# Building a Better Grip on a Sporulation Protein

The target is Stage V sporulation protein S, a bacterial protein named for its role in spore formation. The binder is a 65-residue minibinder.

Target: MDNEVLKVSGQSSPKLVAGAIASVVRRDGGVSVQAVGAGAVNQAVKAIAIARDYVAPNGIDLVSMPAFFKIDTDDGIKTGIRFFLEPRAPQP

Starting binder: DKIDFSKMSRKELIDAFAEAFGYLYDYFDKIGNEEKMALYADYAVRVINGTMSREEFIKLLERMQ

Here is the predicted structure of the unmutated complex.
């Protein structure tokens, strides 16, 4: 379930992140995407949307579940969003 | 002919990687090379997460040519 975590920033390319999502999902059957802050969340959501297009030809219907998570930093505890991505059961 | 990656910014290196990765991954998928597919998935993770040094990144891009 939580094998790989992709750490997305507000400067990340959604297309590259989507390619990484697709590759890891095909390899491992799932991936997590981590984003802290509004800009990073924006890029993560865009990447997930693009990744759905990348994996659809493989018969993968990629779904995501966002959850809050806490990170200890030098400036204190920050709240981010982690997206858990995995295939929904294929439809015949 | 050959691209000199040593003069590129990190953003340019990432863009070059993104382009080459798409073509190579599709190629390895087409010929059934699961080992290379897994290897390049790992490389993509490291590029995204920033856990690859500039020297390692350039060497990777040179191999992808």
């Amino acid at each position: 379930m939580d094998n790989e975590v992709l750490k997305v920033s507000g400067q990340s390319s959604p297309k590259l992140v989507a390619g990484a999502i697709a590759s890891v999902v095909r390899r491992d059957g799932g991936v997590s995407v981590q984003a802290v802050g509004a800009g990073a969340v924006n890029q993560a959501v865009k990447a997930i949307a693009i990744a759905r297009d990348y994996v659809a030809p493989n018969g993968i219907d990629l779904v995501s579940m966002p959850a809050f998570f806490k990170i200890d930093t030098d400036d204190g505890i920050k709240t981010g969003i982690r997206f858990f991505l995995e295939p929904r059961a294929p439809q015949p | 002919d050959k691209i000199d990656f040593s003069k590129m910014s990190r953003k340019e290196l990432i863009d070059a990687f993104a382009e080459a990765f798409g073509y190579l991954y599709d190629y390895f998928d087409k010929i059934g090379n699961e080992e290379k597919m897994a290897l390049y998935a790992d490389y993509a993770v490291r590029v995204i997460n920033g856990t690859m040094s500039r020297e390692e990144f350039i060497k990777l891009l040179e191999r992808m040519q």

Every structure and verdict here is a prediction model's view of the interface; nothing was measured in a lab.

The site centers on a target helix carrying K15, L16, V17, G19, A20, A22, S23, V24 and R26. Beside it lie a strand with V5, L6 and K7, loop residues E4, Q11 and S13, and Y54 from another helix. It is a largely greasy surface with small residues in the middle and positive charges around them.

The binder meets it with two helices. On helix 1, F17 and A18 rest against the target's L16, F21 against G19 and Y25 against S23, while D29 forms a salt bridge with R26. On helix 2, A38, A41, A44, V45, I48 and N49 cover the rest, reaching the strand. Each round below tests several mutations together on the current lead.

## Round 1: K11->Q, D29->I, A41->G, I48->V

Problem: In the starting binder, K11 has no steady contact. D29 pairs with the target's R26, A41 sits against S23 and R27, and I48 covers L6, L16 and V17. Would you keep the four-mutation variant or drop it?

Solution: Keep it; binding is predicted to improve, and this becomes the current lead. The binder shifts on the target. I29 now lies against Y54, V48 keeps all three of I48's contacts, G41 only grazes G19, A20 and S23, and Q11 lightly meets the target's own Q11. Y25 gains an H-bond to R26. A likely contributor is the greasy I29 finding an aromatic partner, though the four mutations can't be separated.

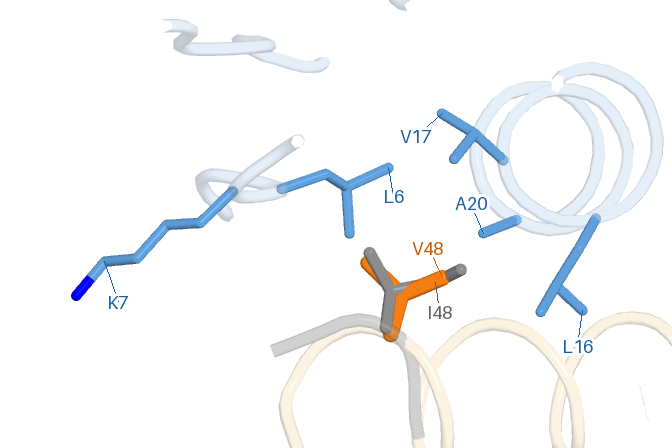
I48->V on the binder, with the old side chain in gray, the new one in orange and the target's L6, L16 and V17 among the residues in blue. The close-ups each come from a single predicted structure, whose polar contacts are dashed; only those that persist from model to model count as bonds in the text.

## Round 2: D26->M, A44->L

Problem: D26 holds a salt bridge with the target's K15 and an H-bond to Y54. A44, on helix 2, rests on the target's A20. Does this pair undermine what the current lead already does well?

Solution: Yes, the prediction is that it undermines it badly, so the lead stays. M26 still touches Y54, and L44 reaches L16, G19 and A20, so greasy contact actually grows. What vanishes is the charge pairing with K15, which uncharged methionine can't replace. That is a plausible cause, but L44 may share the blame.

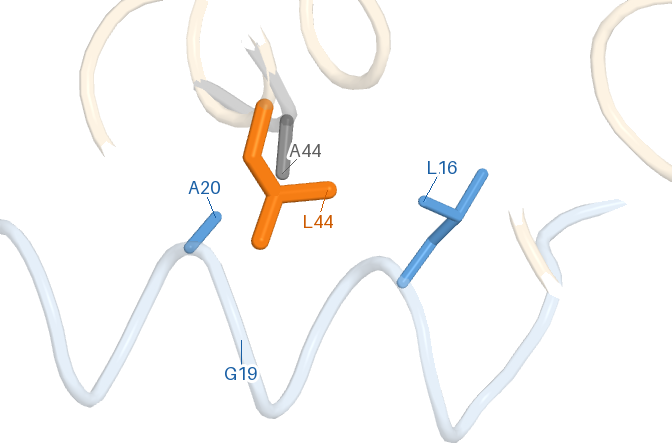
A44->L beside the target's L16, G19 and A20.

## Round 3: Y25->K, N49->S

Problem: Y25 leans on the target's G19 and Y54 and H-bonds to R26. N49, near the end of helix 2, H-bonds to E4. Would this double mutation be a step backward for the binder?

Solution: Yes, predicted binding worsens by a wide margin, and the lead is unchanged. K25 keeps only Y54, and S49 has just a faint contact with E4. Lysine also brings a positive charge toward the positive R26, which probably hurts. The shorter S49 could matter too.

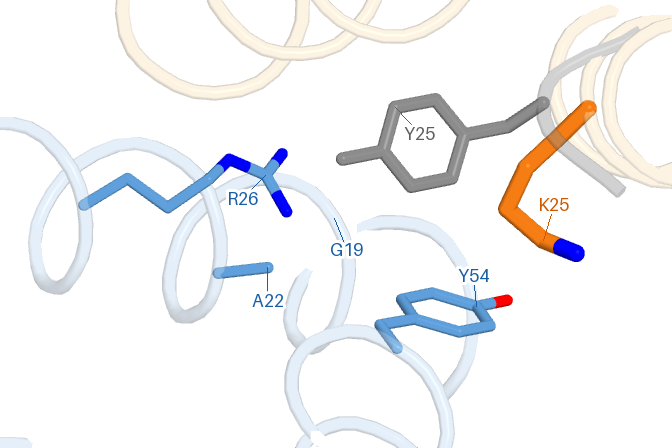
Y25->K near the target's G19, R26 and Y54.

## Round 4: F17->W, Y25->H

Problem: F17 presses on the target's L16. Y25 again offers its contacts with G19 and Y54 and its H-bond to R26. Should you expect this pair to boost binding?

Solution: No, expect a steep decline, according to the model; the lead stays. W17 still covers L16, but H25 keeps only G19. Nearby, F21 lets go of K15, and D26 loses both its salt bridge with K15 and its H-bond to Y54. The lost charge pairing is a reasonable suspect, whichever mutation caused it.

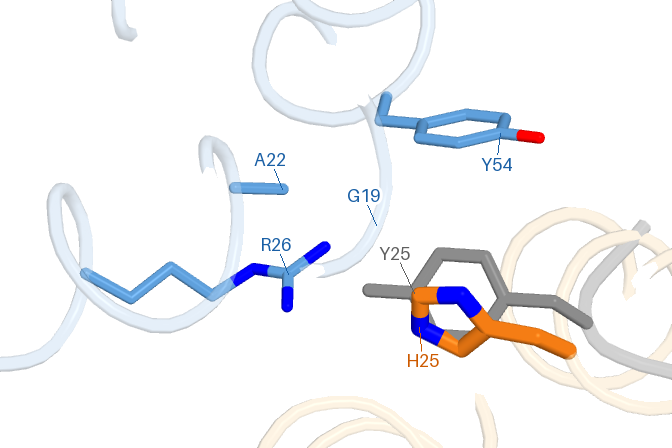
Y25->H near the target's G19, R26 and Y54.

## Round 5: A18->S, M37->L

Problem: A18, on helix 1, rests on the target's L16. M37, at the start of helix 2, has only a glancing contact with R26. Is the target expected to be bound less tightly after these changes?

Solution: No, more tightly, by prediction, and the pair joins the current lead. Yet the contacts hardly move: S18 lies lightly between S13 and L16, and L37 grazes R26 just as M37 did. They don't explain the gain. At least the small, polar S18 seems at ease beside the target's polar S13.

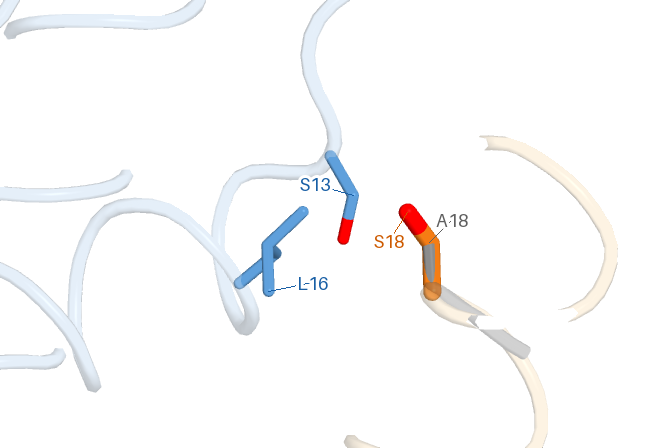
A18->S beside the target's S13 and L16.

## Round 6: S53->P, F57->L

Problem: Neither residue has a steady contact with the target. S53 sits in the loop after helix 2, and F57 in helix 3. Does changing them reduce the binder's predicted affinity?

Solution: No, it is predicted to raise it, and both mutations are carried forward. P53 and L57 don't touch the target either. Elsewhere, V45 and N49 now lie against L6, and N49 gains an H-bond to the backbone of V5, while V48 gives up L6. Any benefit is presumably indirect, through the binder's own fold.

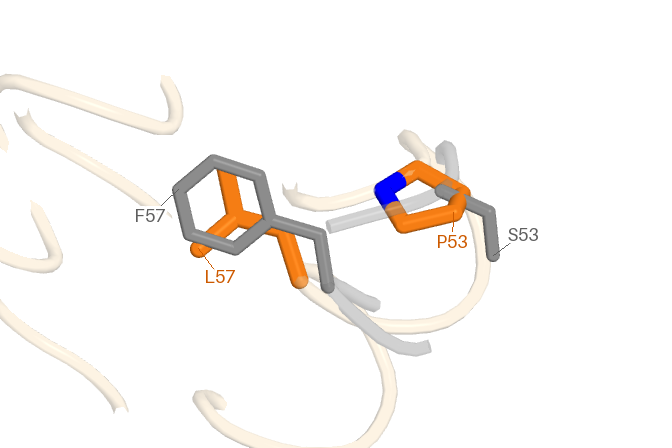
S53->P and F57->L, with no target residue close enough to be drawn.

## Round 7: F21->M, G41->T

Problem: F21 covers the target's K15, L16 and G19 from helix 1. Opposite it on helix 2, G41 skims G19, A20 and S23. Would you keep this variant or drop it?

Solution: Drop it; predicted binding suffers heavily. The binder shifts, M21 loses its steady contacts, and T41 settles against S23, V24 and R27. D26 also loses its salt bridge with K15. Threonine is bulkier than glycine and may push the helices out of place, though losing F21's aromatic ring could matter as much.

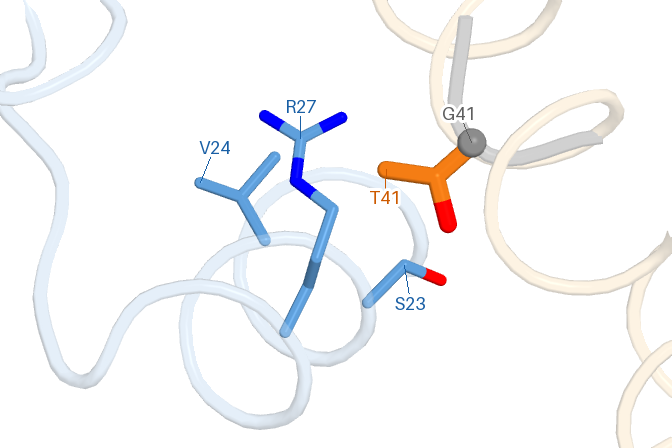
G41->T with the old binder laid onto the new pose, near the target's S23, V24 and R27.

## Round 8: Y25->W, G41->H

Problem: Y25 spans the target's G19 and Y54 and H-bonds to R26, while G41 passes close to G19, A20 and S23. Does swapping in two larger rings undermine the current lead?

Solution: Yes, severely, in the model's view, and the lead stands. The model can't settle on how this version sits, so its new contacts can't be read. Histidine is far larger than glycine, so crowding at position 41 is a fair guess, but W25 can't be cleared.

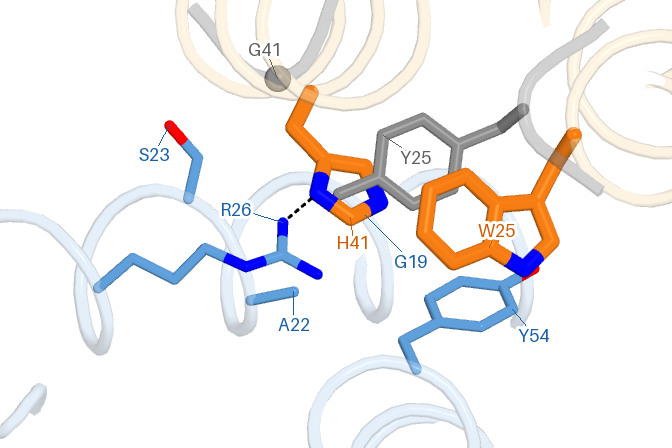
Y25->W and G41->H around the target's G19, S23, R26 and Y54.

## Round 9: F17->N, F21->M, Y25->N, G41->K

Problem: Three aromatics on helix 1 change at once: F17 on the target's L16, F21 on K15, L16 and G19, and Y25 on G19, Y54 and R26. G41, the light-touching glycine, becomes lysine. Would this be a step backward?

Solution: Yes, binding is predicted to worsen greatly, so the lead remains. Once more the model finds no placement it trusts. The set strips greasy, aromatic surface from helix 1, a likely problem against L16, but no single mutation can be singled out.

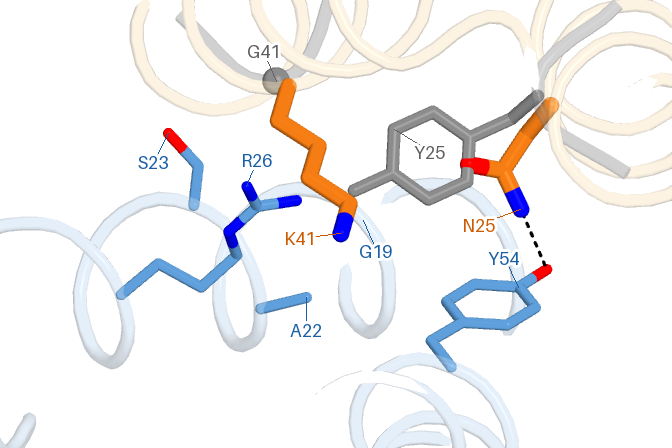
Y25->N and G41->K around the target's G19, S23, R26 and Y54.

## Round 10: G41->A, V48->T

Problem: G41 only brushes the target's G19, A20 and S23, and alanine adds just one methyl group. V48 covers L16 and V17. Should you expect these modest changes to boost binding?

Solution: No, expect a large decline, the model says; the lead holds. A41 now rests on S23, and T48 trades L16 and V17 for L6. Y25 loses G19, and V45 loses L6. Threonine's polar group probably suits this greasy patch less well than valine, but A41 may be equally to blame.

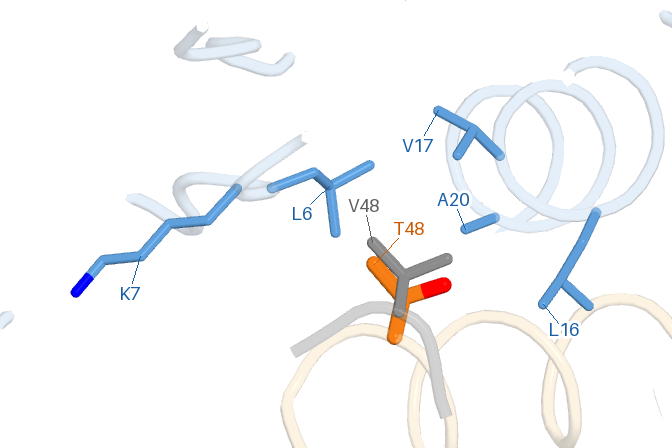
V48->T near the target's L6, L16 and V17.

## Round 11: F17->L, V45->A

Problem: F17 sits on the target's L16, and V45 on helix 2 covers L6 and A20. Both replacements are still greasy, but smaller. Does the model expect the target to be bound less tightly?

Solution: Yes, much less tightly, by its prediction, and the lead is kept. L17 still meets L16, but A45 reaches only A20. V48 picks up L6, and D42's backbone H-bonds to S23, without rescuing the design. Less greasy coverage from the smaller side chains is the likeliest reason.

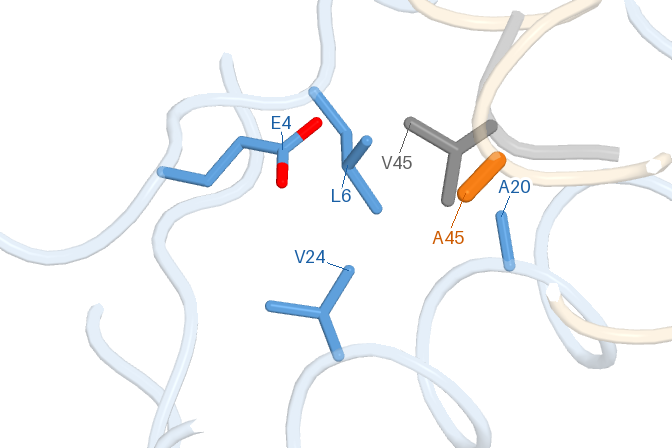
V45->A near the target's L6 and A20.

## Round 12: Y25->N, I29->L

Problem: Y25 brings contacts with the target's G19 and Y54 plus the H-bond to R26. One face of Y54 also meets I29. Does changing both reduce the predicted affinity?

Solution: No, the model leaves it about where it was, so the lead isn't replaced. L29 stays on Y54, as suits a side chain just as greasy as isoleucine. But N25 only skims Y54, and D26 loses its H-bond there. Those losses would suggest a weaker design, so the contacts don't explain the level result.

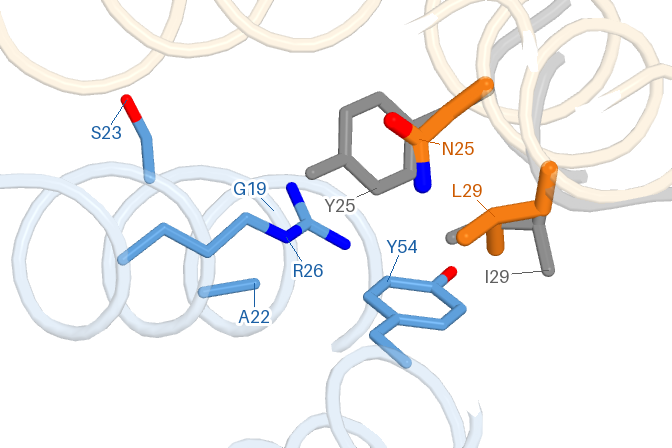
Y25->N and I29->L near the target's G19, R26 and Y54.

## Round 13: F17->D, S18->R

Problem: F17 and S18 are neighbors on helix 1, and both rest on the target's L16. The new pair is charged, one negative and one positive. Would you keep it or drop it?

Solution: Drop it; predicted binding suffers badly. D17 has no steady contact, while R18 still lies on L16. F21 loses K15 and G19, and Y25 loses its H-bond to R26. A new salt bridge between D42 and R27 doesn't make up for this. A charged aspartate is probably a poor match for greasy L16.

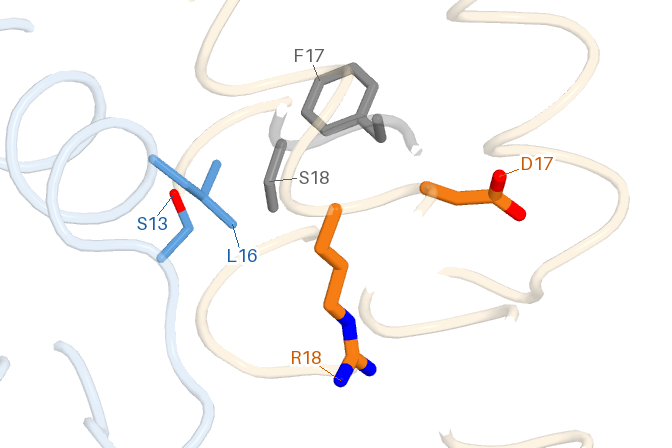
F17->D and S18->R beside the target's S13 and L16.

## Round 14: A44->G, V45->N

Problem: A44 rests on the target's L16 and A20, and its neighbor V45 on L6 and A20. Does this pair undermine what the current lead does well?

Solution: Yes, by a large margin in the prediction, and the lead stays. G44 keeps only faint contact. N45 H-bonds to E4 and still meets A20, but leaves L6. N49 also loses L6 and its H-bond to V5's backbone. Polar asparagine likely fits this greasy spot poorly, even with an H-bond gained.

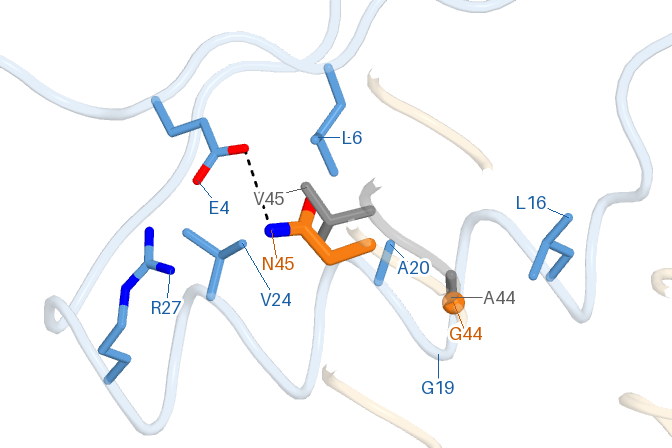
A44->G and V45->N near the target's E4, L6, L16 and A20.

## Round 15: I29->F, V45->L

Problem: I29 covers the target's Y54, and V45 covers L6 and A20. Both mutations enlarge a greasy side chain. Would they be a step backward?

Solution: No, more like standing still, as the model sees it; the lead isn't replaced. F29 spreads over D53, Y54 and P57, and L45 swaps L6 for V24. In exchange, V47 loses L16, and N49 loses L6 and V5's backbone. New greasy contact may roughly offset what is lost.

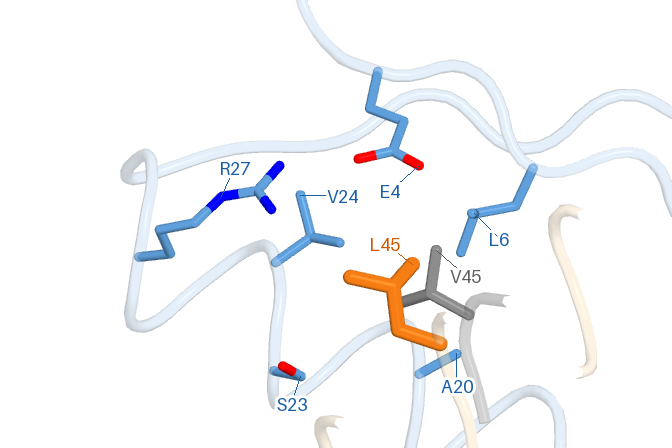
V45->L near the target's L6, A20 and V24.

## Round 16: I29->F, L37->Y

Problem: I29->F returns, again replacing a residue that rests on the target's Y54. This time its partner is L37, which has only slight contact with R26. Should you expect a boost?

Solution: No, expect a sharp decline, by the model's estimate, so the lead stands. F29 covers Y54 and P57, and Y37 rests on R26. V45 loses L6, V47 loses L16, and N49 loses V5's backbone. Since F29 was tolerated beside a different partner, Y37 draws suspicion, but the contacts don't settle it.

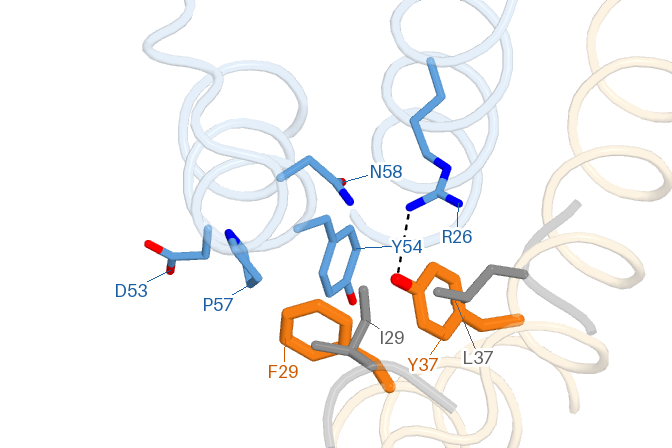
I29->F and L37->Y near the target's R26, Y54 and P57.

## Round 17: F17->W, D26->V

Problem: F17 presses on the target's L16. D26 forms the salt bridge with K15 and the H-bond to Y54. Will the target be bound less tightly, as far as the model can tell?

Solution: Yes, far less tightly, it predicts, and the lead is unchanged. W17 still covers L16, and V26 touches Y54. Y25 also gains A22, and V48 gains L6. But uncharged valine can't pair with K15, which probably costs more than these contacts return, though W17 may contribute.

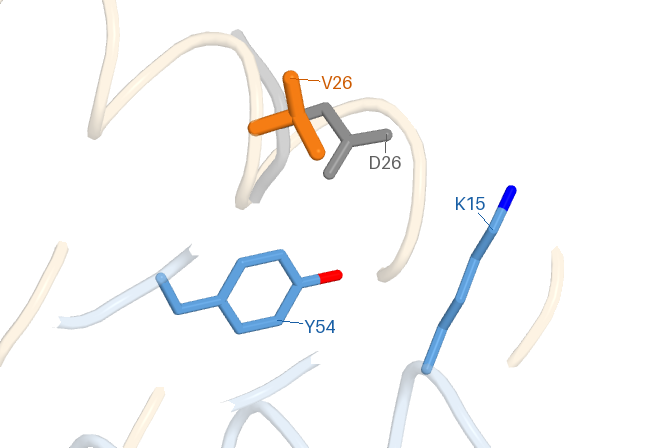
D26->V near the target's K15 and Y54.

## The design that comes out on top

The best design is the lead set in round 6, predicted to be far better than the starting binder.

Final binder: DKIDFSKMSRQELIDAFSEAFGYLYDYFIKIGNEEKLALYGDYAVRVVNGTMPREELIKLLERMQ

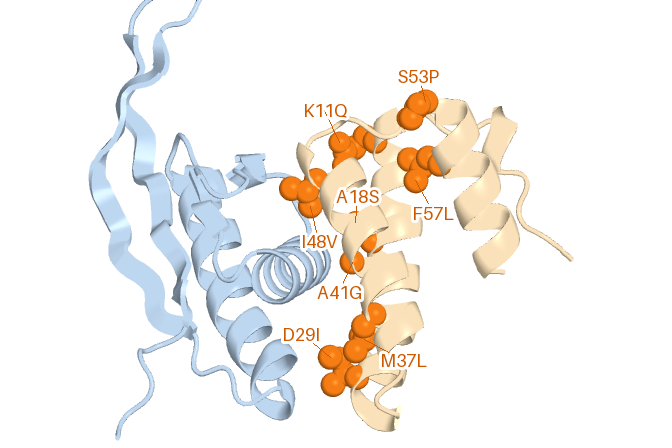
The whole final complex, with the target in pale blue, the binder in pale orange and the side chains that differ from the start as orange spheres.

## What this target wants from a binder

Mutations always came in groups, so these lessons are what the predictions favor, not proof about single residues.

Along helix 1, they favor phenylalanine at 17 against the target's L16. Every replacement came with a large predicted loss, even tryptophan and leucine, which kept that contact. F21 also looks worth keeping, and a small residue suits position 18. Keep an acid at 26 to pair with K15: both greasy replacements fared far worse. Position 29 wants a greasy side chain against Y54, with isoleucine, leucine and phenylalanine all viable in some combination. Y25 is less clear: lysine, histidine and tryptophan appeared in poor designs, but asparagine once held level.

On helix 2, glycine at 41 is the safest choice, since every larger residue, even alanine, appeared in a much weaker design. Alanine at 44 and valine at 48 are favored against the greasy helix surface. Position 45 wants a greasy side chain of some size: valine works and leucine held level, while alanine and asparagine came with losses. N49 is worth keeping for its H-bonds to the strand's backbone.

Avoid charge facing L16, bulk at 41 and the loss of D26's negative charge. And don't ignore residues away from the interface: P53 and L57 touch nothing on the target, yet arrived with a predicted gain.